Interviewer: The target is a tail assembly chaperone from Caudoviricetes, with this sequence: MTVKETLTTAKELLQTSGWAKGDLIKDDGCLCALGAVGLATGHEAAIRGDDYDIFDEDPKASAAVKALVDQIPEKTLKKLWLDTSNPDYSFIHEFNDAPDTSEEDVLALFDKAIQAQGE

The starting minibinder is: SELEEAEEAMRLMEEYKRAGELPPDARERLLWKYGRFLGALGNPNKAKHYHKTFMASVAFVLKKIEEARAQ

This is the structural model for those sequences.
């Protein structure tokens, strides 16, 4: 799967299963942005076990997460006190869970990342 | 331990606050992450992740404090 296909699948999973804060996946099936990428890359067991290591270890998950991180506005990262010189997958978790972040904001992040992949 | 490290980091941040060197919004973010870590102590995988992200934020805030002092 391409990065674009992964991001598209993850966005569809968010829309179908419901969006969440605080967990990769909730008991009712709602997903945060990272959880959706984890499912789209075939890591359901890891996601249900709160295993974040797959976002460093699996090239497909890592590339999708990097594409999302690249689209978070610098102003937003600064407001969240995230070190822009050391970006990693946790920036997605921090963005998703921030008090001011809405489902619309998360879906827009996916759209921007998908568009940045081309086509 | 992860809990002892996080507690020590928060004590240090309160020292900076009392000295007037901790931006209020940085303190608010650190408290939020600290509380999230504490809430995860019953889940080792979550606790590991939240400890890592909390300590990374502590390091970043310390870096910004030191940069401000150098100016």
């Amino acid at each position: 799967m391409t990065v674009k296909e992964t991001l598209t699948t993850a966005k569809e999973l968010l829309q179908t299963s419901g969006w969440a804060k605080g967990d990769l996946i909730k008991d009712d099936g709602c997903l945060c942005a990272l959880g959706a990428v984890g499912l789209a890359t075939g890591h359901e067991a890891a996601i249900r076990g709160d295993d974040y290591d797959i976002f460093d270890e699996d090239p497909k998950a890592s590339a999708a997460v990097k594409a999302l991180v690249d689209q978070i506005p610098e102003k937003t990262l600064k407001k969240l006190w995230l070190d822009t010189s050391n970006p990693d997958y946790s920036f997605i978790h921090e963005f998703n869970d921030a008090p001011d972040t809405s489902e619309e904001d998360v879906l827009a992040l996916f759209d921007k990342a998908i568009q940045a992949q081309g086509e | 331990s992860e809990l002892e490290e996080a507690e020590e980091a928060m004590r240090l941040m309160e020292e900076y606050k009392r000295a007037g060197e901790l931006p209020p919004d940085a303190r608010e973010r650190l408290l939020w992450k600290y509380g999230r870590f504490l809430g995860a102590l019953g889940n080792p995988n979550k606790a590991k992740h939240y400890h890592k992200t909390f300590m990374a934020s502590v390091a970043f805030v310390l870096k910004k404090i030191e940069e401000a002092r150098a100016q």

Designer: Every structure and outcome here is predicted, and none is measured.

Interviewer: Can the binder with K46R and F60D out-bind the starting design, our reference?

Designer: No, it is predicted to fall far short. In helix 3, F60 lies against target W81, L82 and D83, whereas D60 only grazes target T84. R46 trades lysine's salt bridge with target D23 for one with D97. Replacing a hydrophobic ring with a negative charge near target D83 looks costly, but either mutation could contribute.

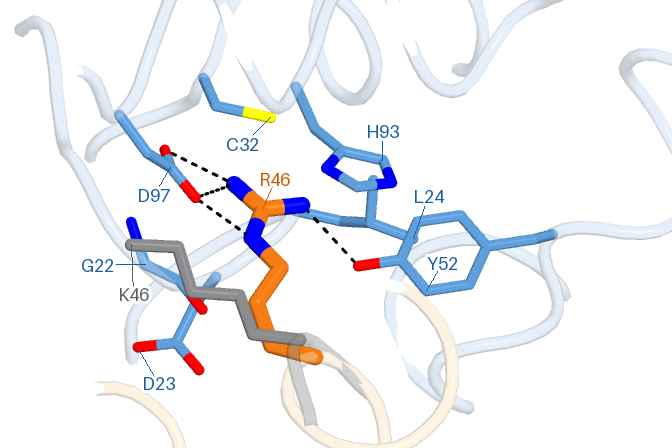
K46R, with the old binder overlaid on the new pose, shows the old side chain in gray, the new in orange, and target residues including D23, Y52 and D97 in blue. The close-ups each come from a single predicted structure, whose polar contacts are dashed; some don't hold up in repeat predictions, and the text doesn't count them.

Interviewer: Is the variant with A26L and K46H a stronger binder than the reference?

Designer: No, it is modelled as much weaker. H46 hydrogen-bonds to target D50 but lacks lysine's links to target D23 and the G22 backbone. L26 still meets target W81, while binder P23 and V61 lose touch with that ring. The effects cannot be separated.

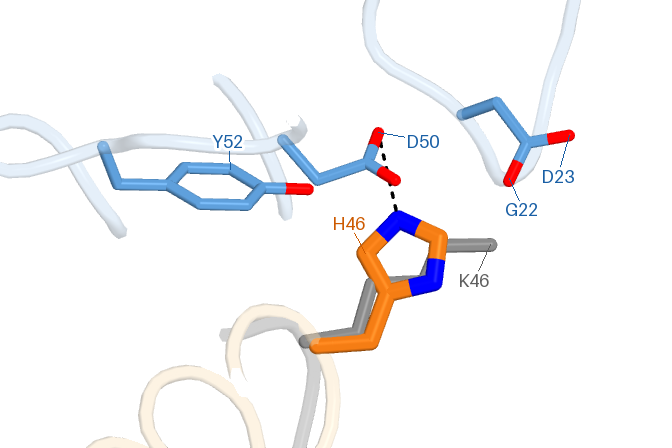
K46H is shown with target G22, D23, D50 and Y52.

Interviewer: Does H49G show enhanced affinity over the reference?

Designer: No, predicted affinity is greatly diminished. H49, in helix 3, rests against target Y52 and Y89, and glycine makes no lasting contact. Losing that aromatic packing probably matters, and glycine may also loosen the helix.

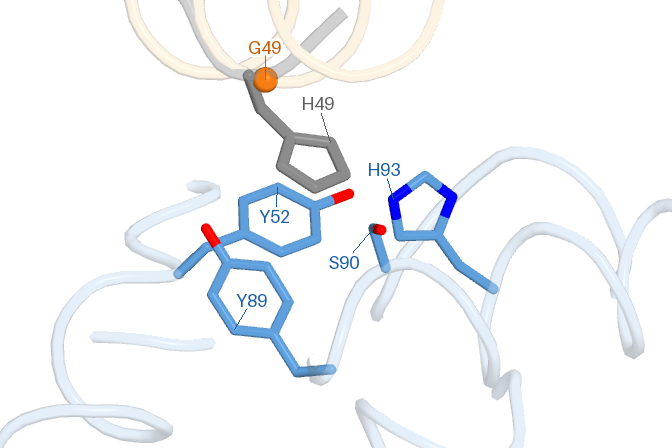
H49G is shown with target Y52, Y89, S90 and H93.

Interviewer: Can A26L with R29G out-bind the reference?

Designer: No, the pair falls well short in the prediction. In helix 2, R29 lies against target L80 and forms a salt bridge with E94, and glycine does neither. L26 keeps contact with target W81, but binder P23 and V61 lose theirs, and binder D25 loses its hydrogen bond to it. Crowding by leucine and the missing arginine are both plausible causes.

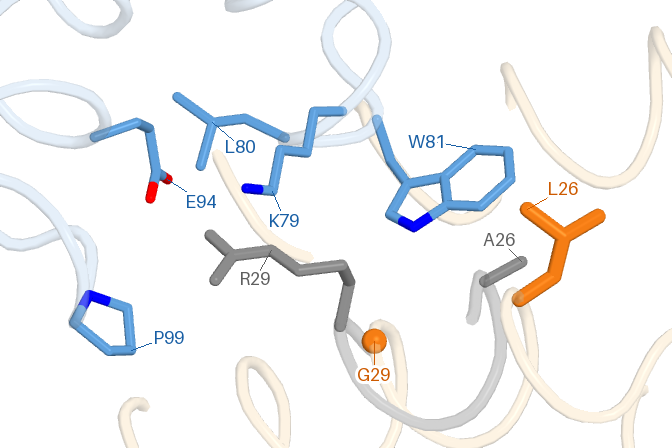
R29G and A26L are shown with target residues including L80, W81 and E94.

Interviewer: Is F60R a stronger binder than the reference?

Designer: No, it is computed to be far weaker. Arginine still reaches target W81, L82 and D83, but binder K63 loses its salt bridge with D83. I infer that a flexible, charged chain substitutes poorly for a hydrophobic surface here, even beside an acid.

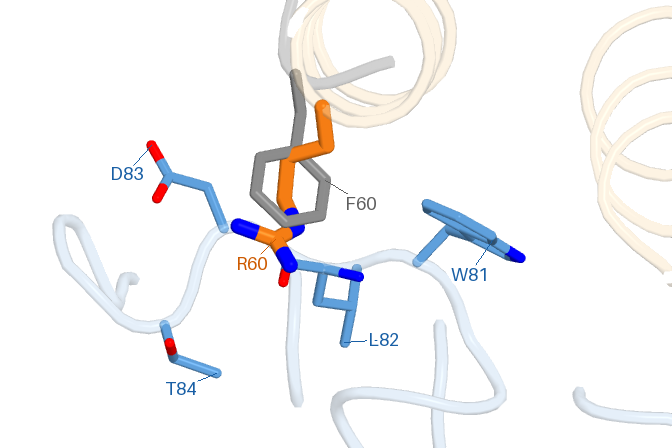
F60R is shown with target W81, L82, D83 and T84.

Interviewer: Does A26Y enhance affinity over the reference?

Designer: No, expected affinity drops sharply. Like alanine, tyrosine touches target W81 from helix 2, but binder P23 and V61 come off that ring and binder D25 loses its hydrogen bond. The same losses accompany both A26L variants, suggesting that bulk here disturbs the fit around the tryptophan.

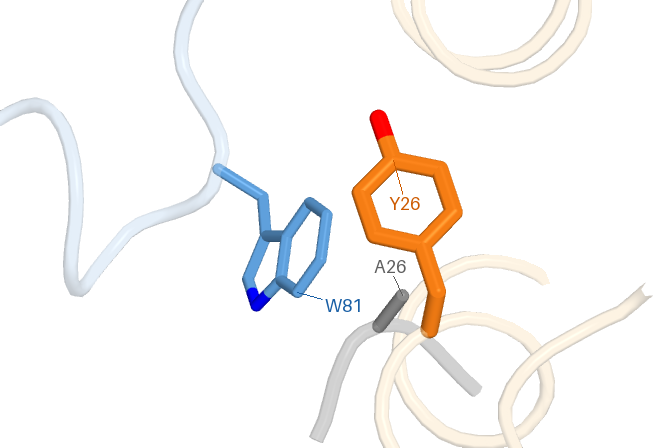
A26Y is shown with target W81.

Interviewer: Can K48A out-bind the reference?

Designer: No, the prediction is a tie. Alanine removes a salt bridge from helix 3 to target D53, while binder R29 gains contact with target W81, and binder W32 with target A98 and P99. The bridge seems dispensable, but the reference stays unchanged.

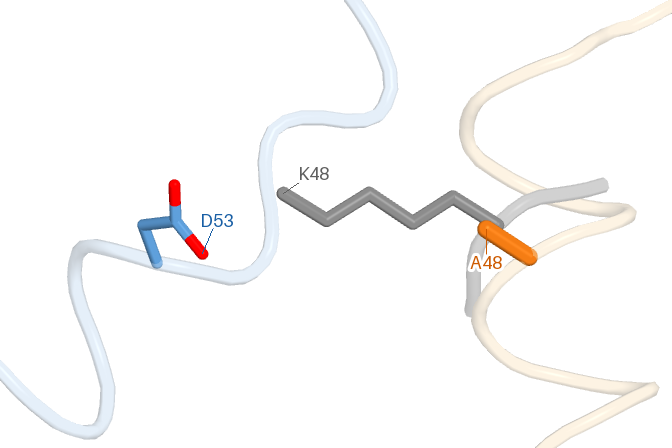
K48A is shown with target D53.

Interviewer: Do R36S and N45K together make a stronger binder?

Designer: No, predicted binding is equivalent, so neither is kept. S36 gives up the salt bridge to target E94. K45 exchanges asparagine's contacts with the target's G49 backbone and D50 for salt bridges to D51 and D53. A gain may offset a loss, though this step cannot establish that.

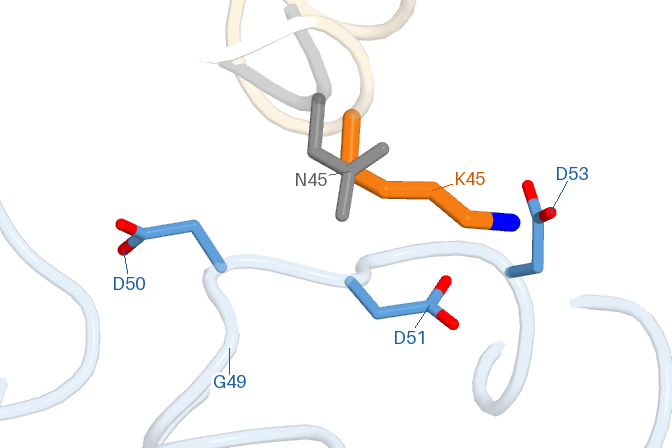
N45K is shown with target G49, D50, D51 and D53.

Interviewer: Does R29Q show enhanced affinity over the reference?

Designer: Yes, predicted affinity is enhanced, and this becomes the reference. Glutamine gives up the salt bridge to target E94 but lies against W81 as well as L80. Binder K33 gains a hydrogen bond to the target's L80 backbone, and binder W32 extends onto target A98 and P99. A shorter, neutral side chain may let this part of helix 2 settle better.

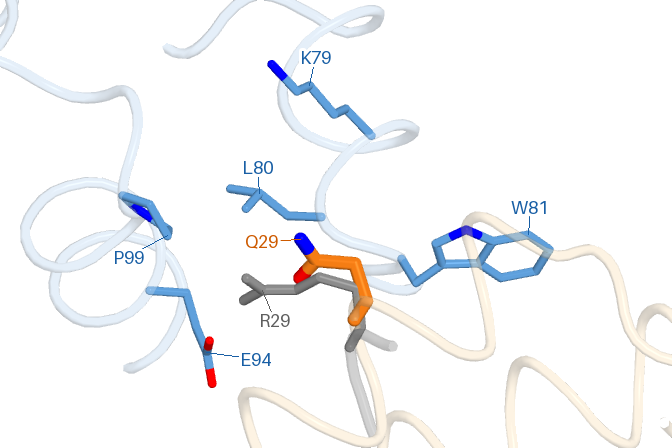
R29Q is shown with target residues including L80, W81 and E94.

Interviewer: Can adding W32Y and T53V out-bind this new reference?

Designer: Yes, it is predicted to, and both are carried forward. Tryptophan's packing against target D97, A98 and P99 gives way to a tyrosine that just brushes E94 and D97. In helix 3, threonine's hydrogen bond to target E94 gives way to a valine skimming S90, H93 and E94. These lighter contacts do not explain the gain, and neither mutation can be credited alone.

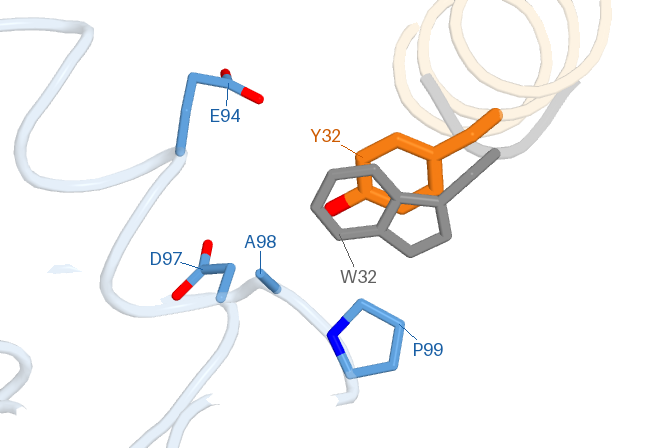
W32Y is shown with target E94, D97, A98 and P99.

Interviewer: Is R36A a stronger binder than the reference?

Designer: No, it is modelled as weaker. Alanine removes a salt bridge from helix 2 to target E94 and makes no stable contact itself. That suggests the charge is useful. The earlier tie involving R36S may reflect compensation by N45K, or the different reference.

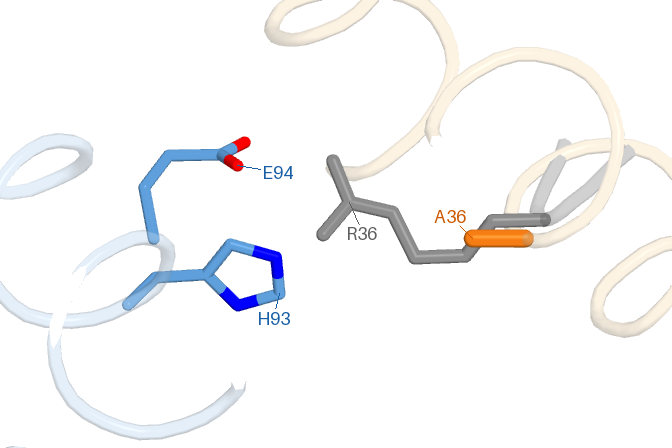
R36A is shown with target H93 and E94.

Interviewer: Does Q29M enhance affinity over the reference?

Designer: No, computed affinity is diminished. Methionine keeps contact with target W81 but loses L80. Glutamine's shape and polar tip may suit this spot better, since greater hydrophobicity alone does not help.

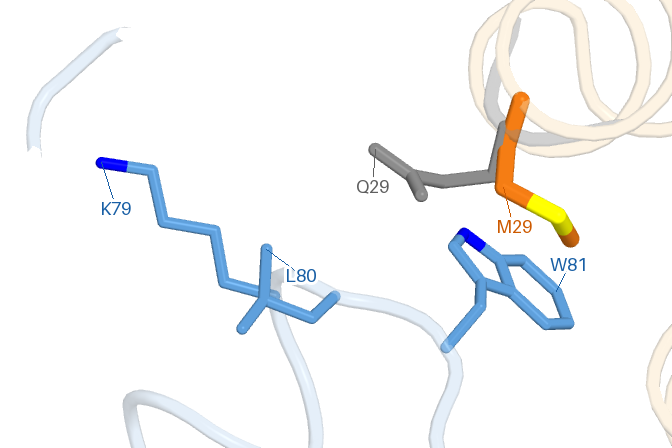
Q29M is shown with target K79, L80 and W81.

Interviewer: Can D25W with K46R out-bind the reference?

Designer: No, it is expected to fall far short. W25, in helix 2, touches target W81 without aspartate's hydrogen bond. R46 keeps the salt bridge to target D23 and adds links to D50 and the G22 backbone, while binder H49 loses a hydrogen bond to target H93. Extra salt bridges do not ensure improvement, and either mutation could be responsible.

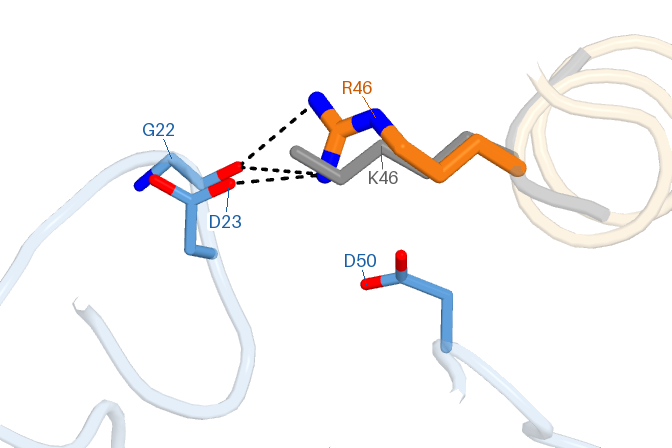
K46R is shown with target G22, D23 and D50.

Interviewer: Is F60I a stronger binder than the reference?

Designer: No, it is equivalent in the prediction, so F60 stays. Isoleucine retains target W81 and D83, though not L82. Set beside the aspartate and arginine variants, this suggests that hydrophobic character matters more here than an aromatic ring.

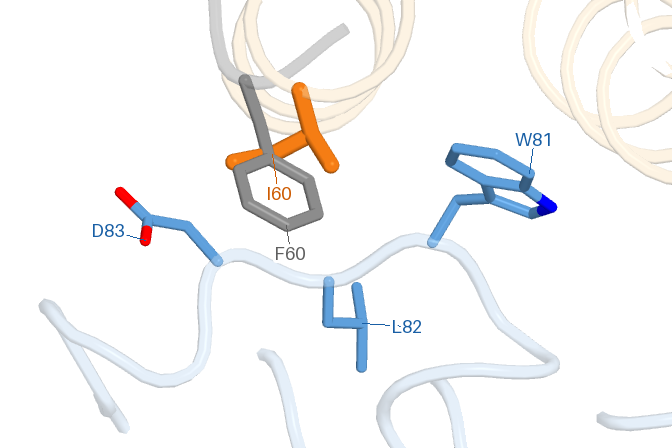
F60I is shown with target W81, L82 and D83.

Interviewer: Does K33R show enhanced affinity over the reference?

Designer: Yes, modelled affinity is enhanced, and R33 joins the reference. This helix 2 residue keeps its salt bridge to target E94 and adds a hydrogen bond to the L80 backbone, which lysine no longer makes in the preceding reference. Arginine's broad guanidinium group probably serves both partners more readily.

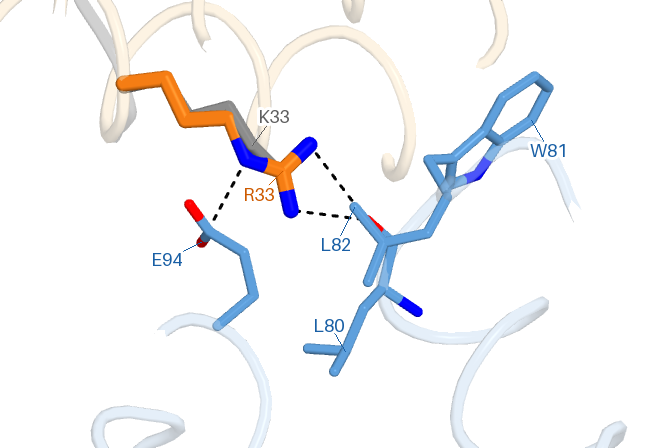
K33R is shown with target L80, W81, L82 and E94.

Interviewer: Can D25S out-bind the reference?

Designer: No, they are predicted to tie, and D25 stays. Serine preserves the hydrogen bond to target W81 without aspartate's packing against it. That bond may matter more than the charge or size of the residue making it.

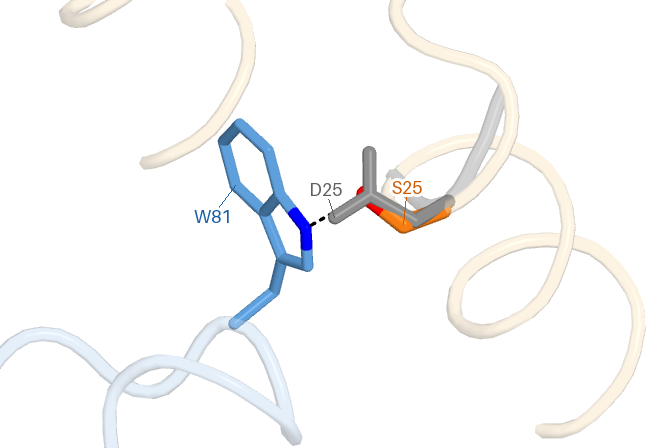
D25S is shown with target W81.

Interviewer: Is the variant with F60I and K63R a stronger binder?

Designer: No, it is predicted to be much weaker. I60 still lies against target W81, L82 and D83, and R63, further along helix 3, keeps the salt bridge to target D83. The contacts leave the drop unexplained. The earlier F60I tie casts suspicion on K63R or the combination, but the reference has since changed.

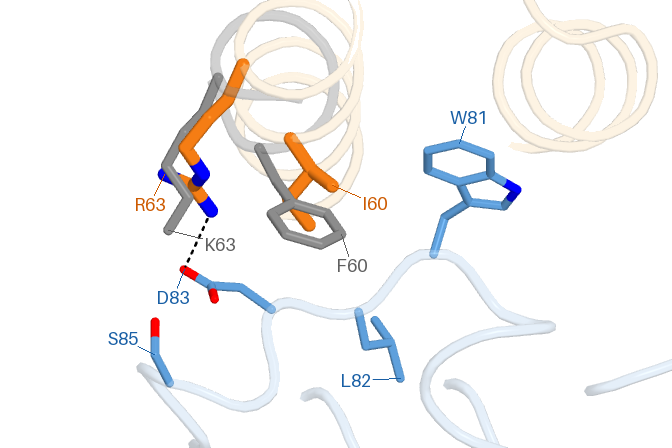
F60I and K63R are shown with target W81, L82, D83 and S85.

Interviewer: Does N43Y enhance affinity over the reference?

Designer: No, predicted affinity is greatly diminished. N43, in the loop before helix 3, hydrogen-bonds to target D50. The tyrosine variant cannot be placed reliably, so its contacts are unknown. A small polar residue may suit this loop better.

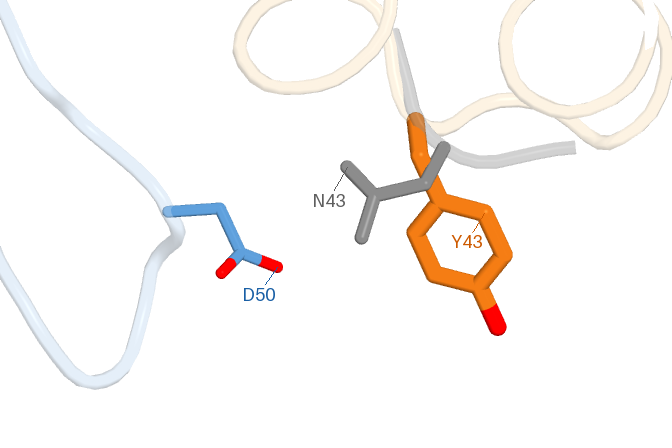
N43Y is shown with target D50.

Interviewer: Which design comes out best overall?

Designer: The one carrying R29Q, W32Y, K33R and T53V. It is predicted to bind far better than the start, and its interface is modelled with confidence.

Its sequence is: SELEEAEEAMRLMEEYKRAGELPPDAREQLLYRYGRFLGALGNPNKAKHYHKVFMASVAFVLKKIEEARAQ

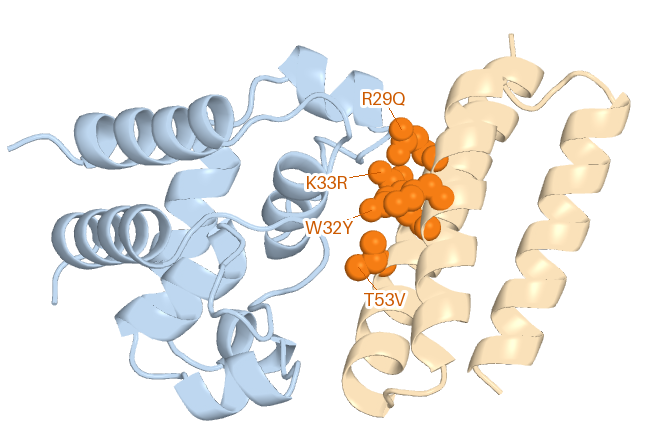
The whole final complex shows the target in pale blue and the binder in pale orange, with side chains that differ from the start as orange spheres.

Interviewer: What does this target want from a binder?

Designer: The predictions favor a close fit around target W81, supplied by binder P23, D25, A26, Q29, F60, V61 and K64. Within that group, they favor a small residue at 26, a hydrogen-bonding aspartate or serine at 25, glutamine at 29, and a hydrophobic residue at 60, where isoleucine alone matches phenylalanine.

They also favor positive and polar partners for the target's acids. Binder R33 and R36 pair with target E94, with R33 also reaching the target's L80 backbone. Binder N43, K46 and K63 meet target D50, D23 and D83 respectively, although the evidence for keeping those lysines comes only from paired mutations. Binder H49 covers target Y52 and Y89. Binder Y32 and V53 are favored as a pair, while the salt bridge from binder K48 appears optional.

On the binder, the predictions argue against bulk at 26, charge at 60, methionine at 29, alanine at 36, glycine at 49 and tyrosine at 43.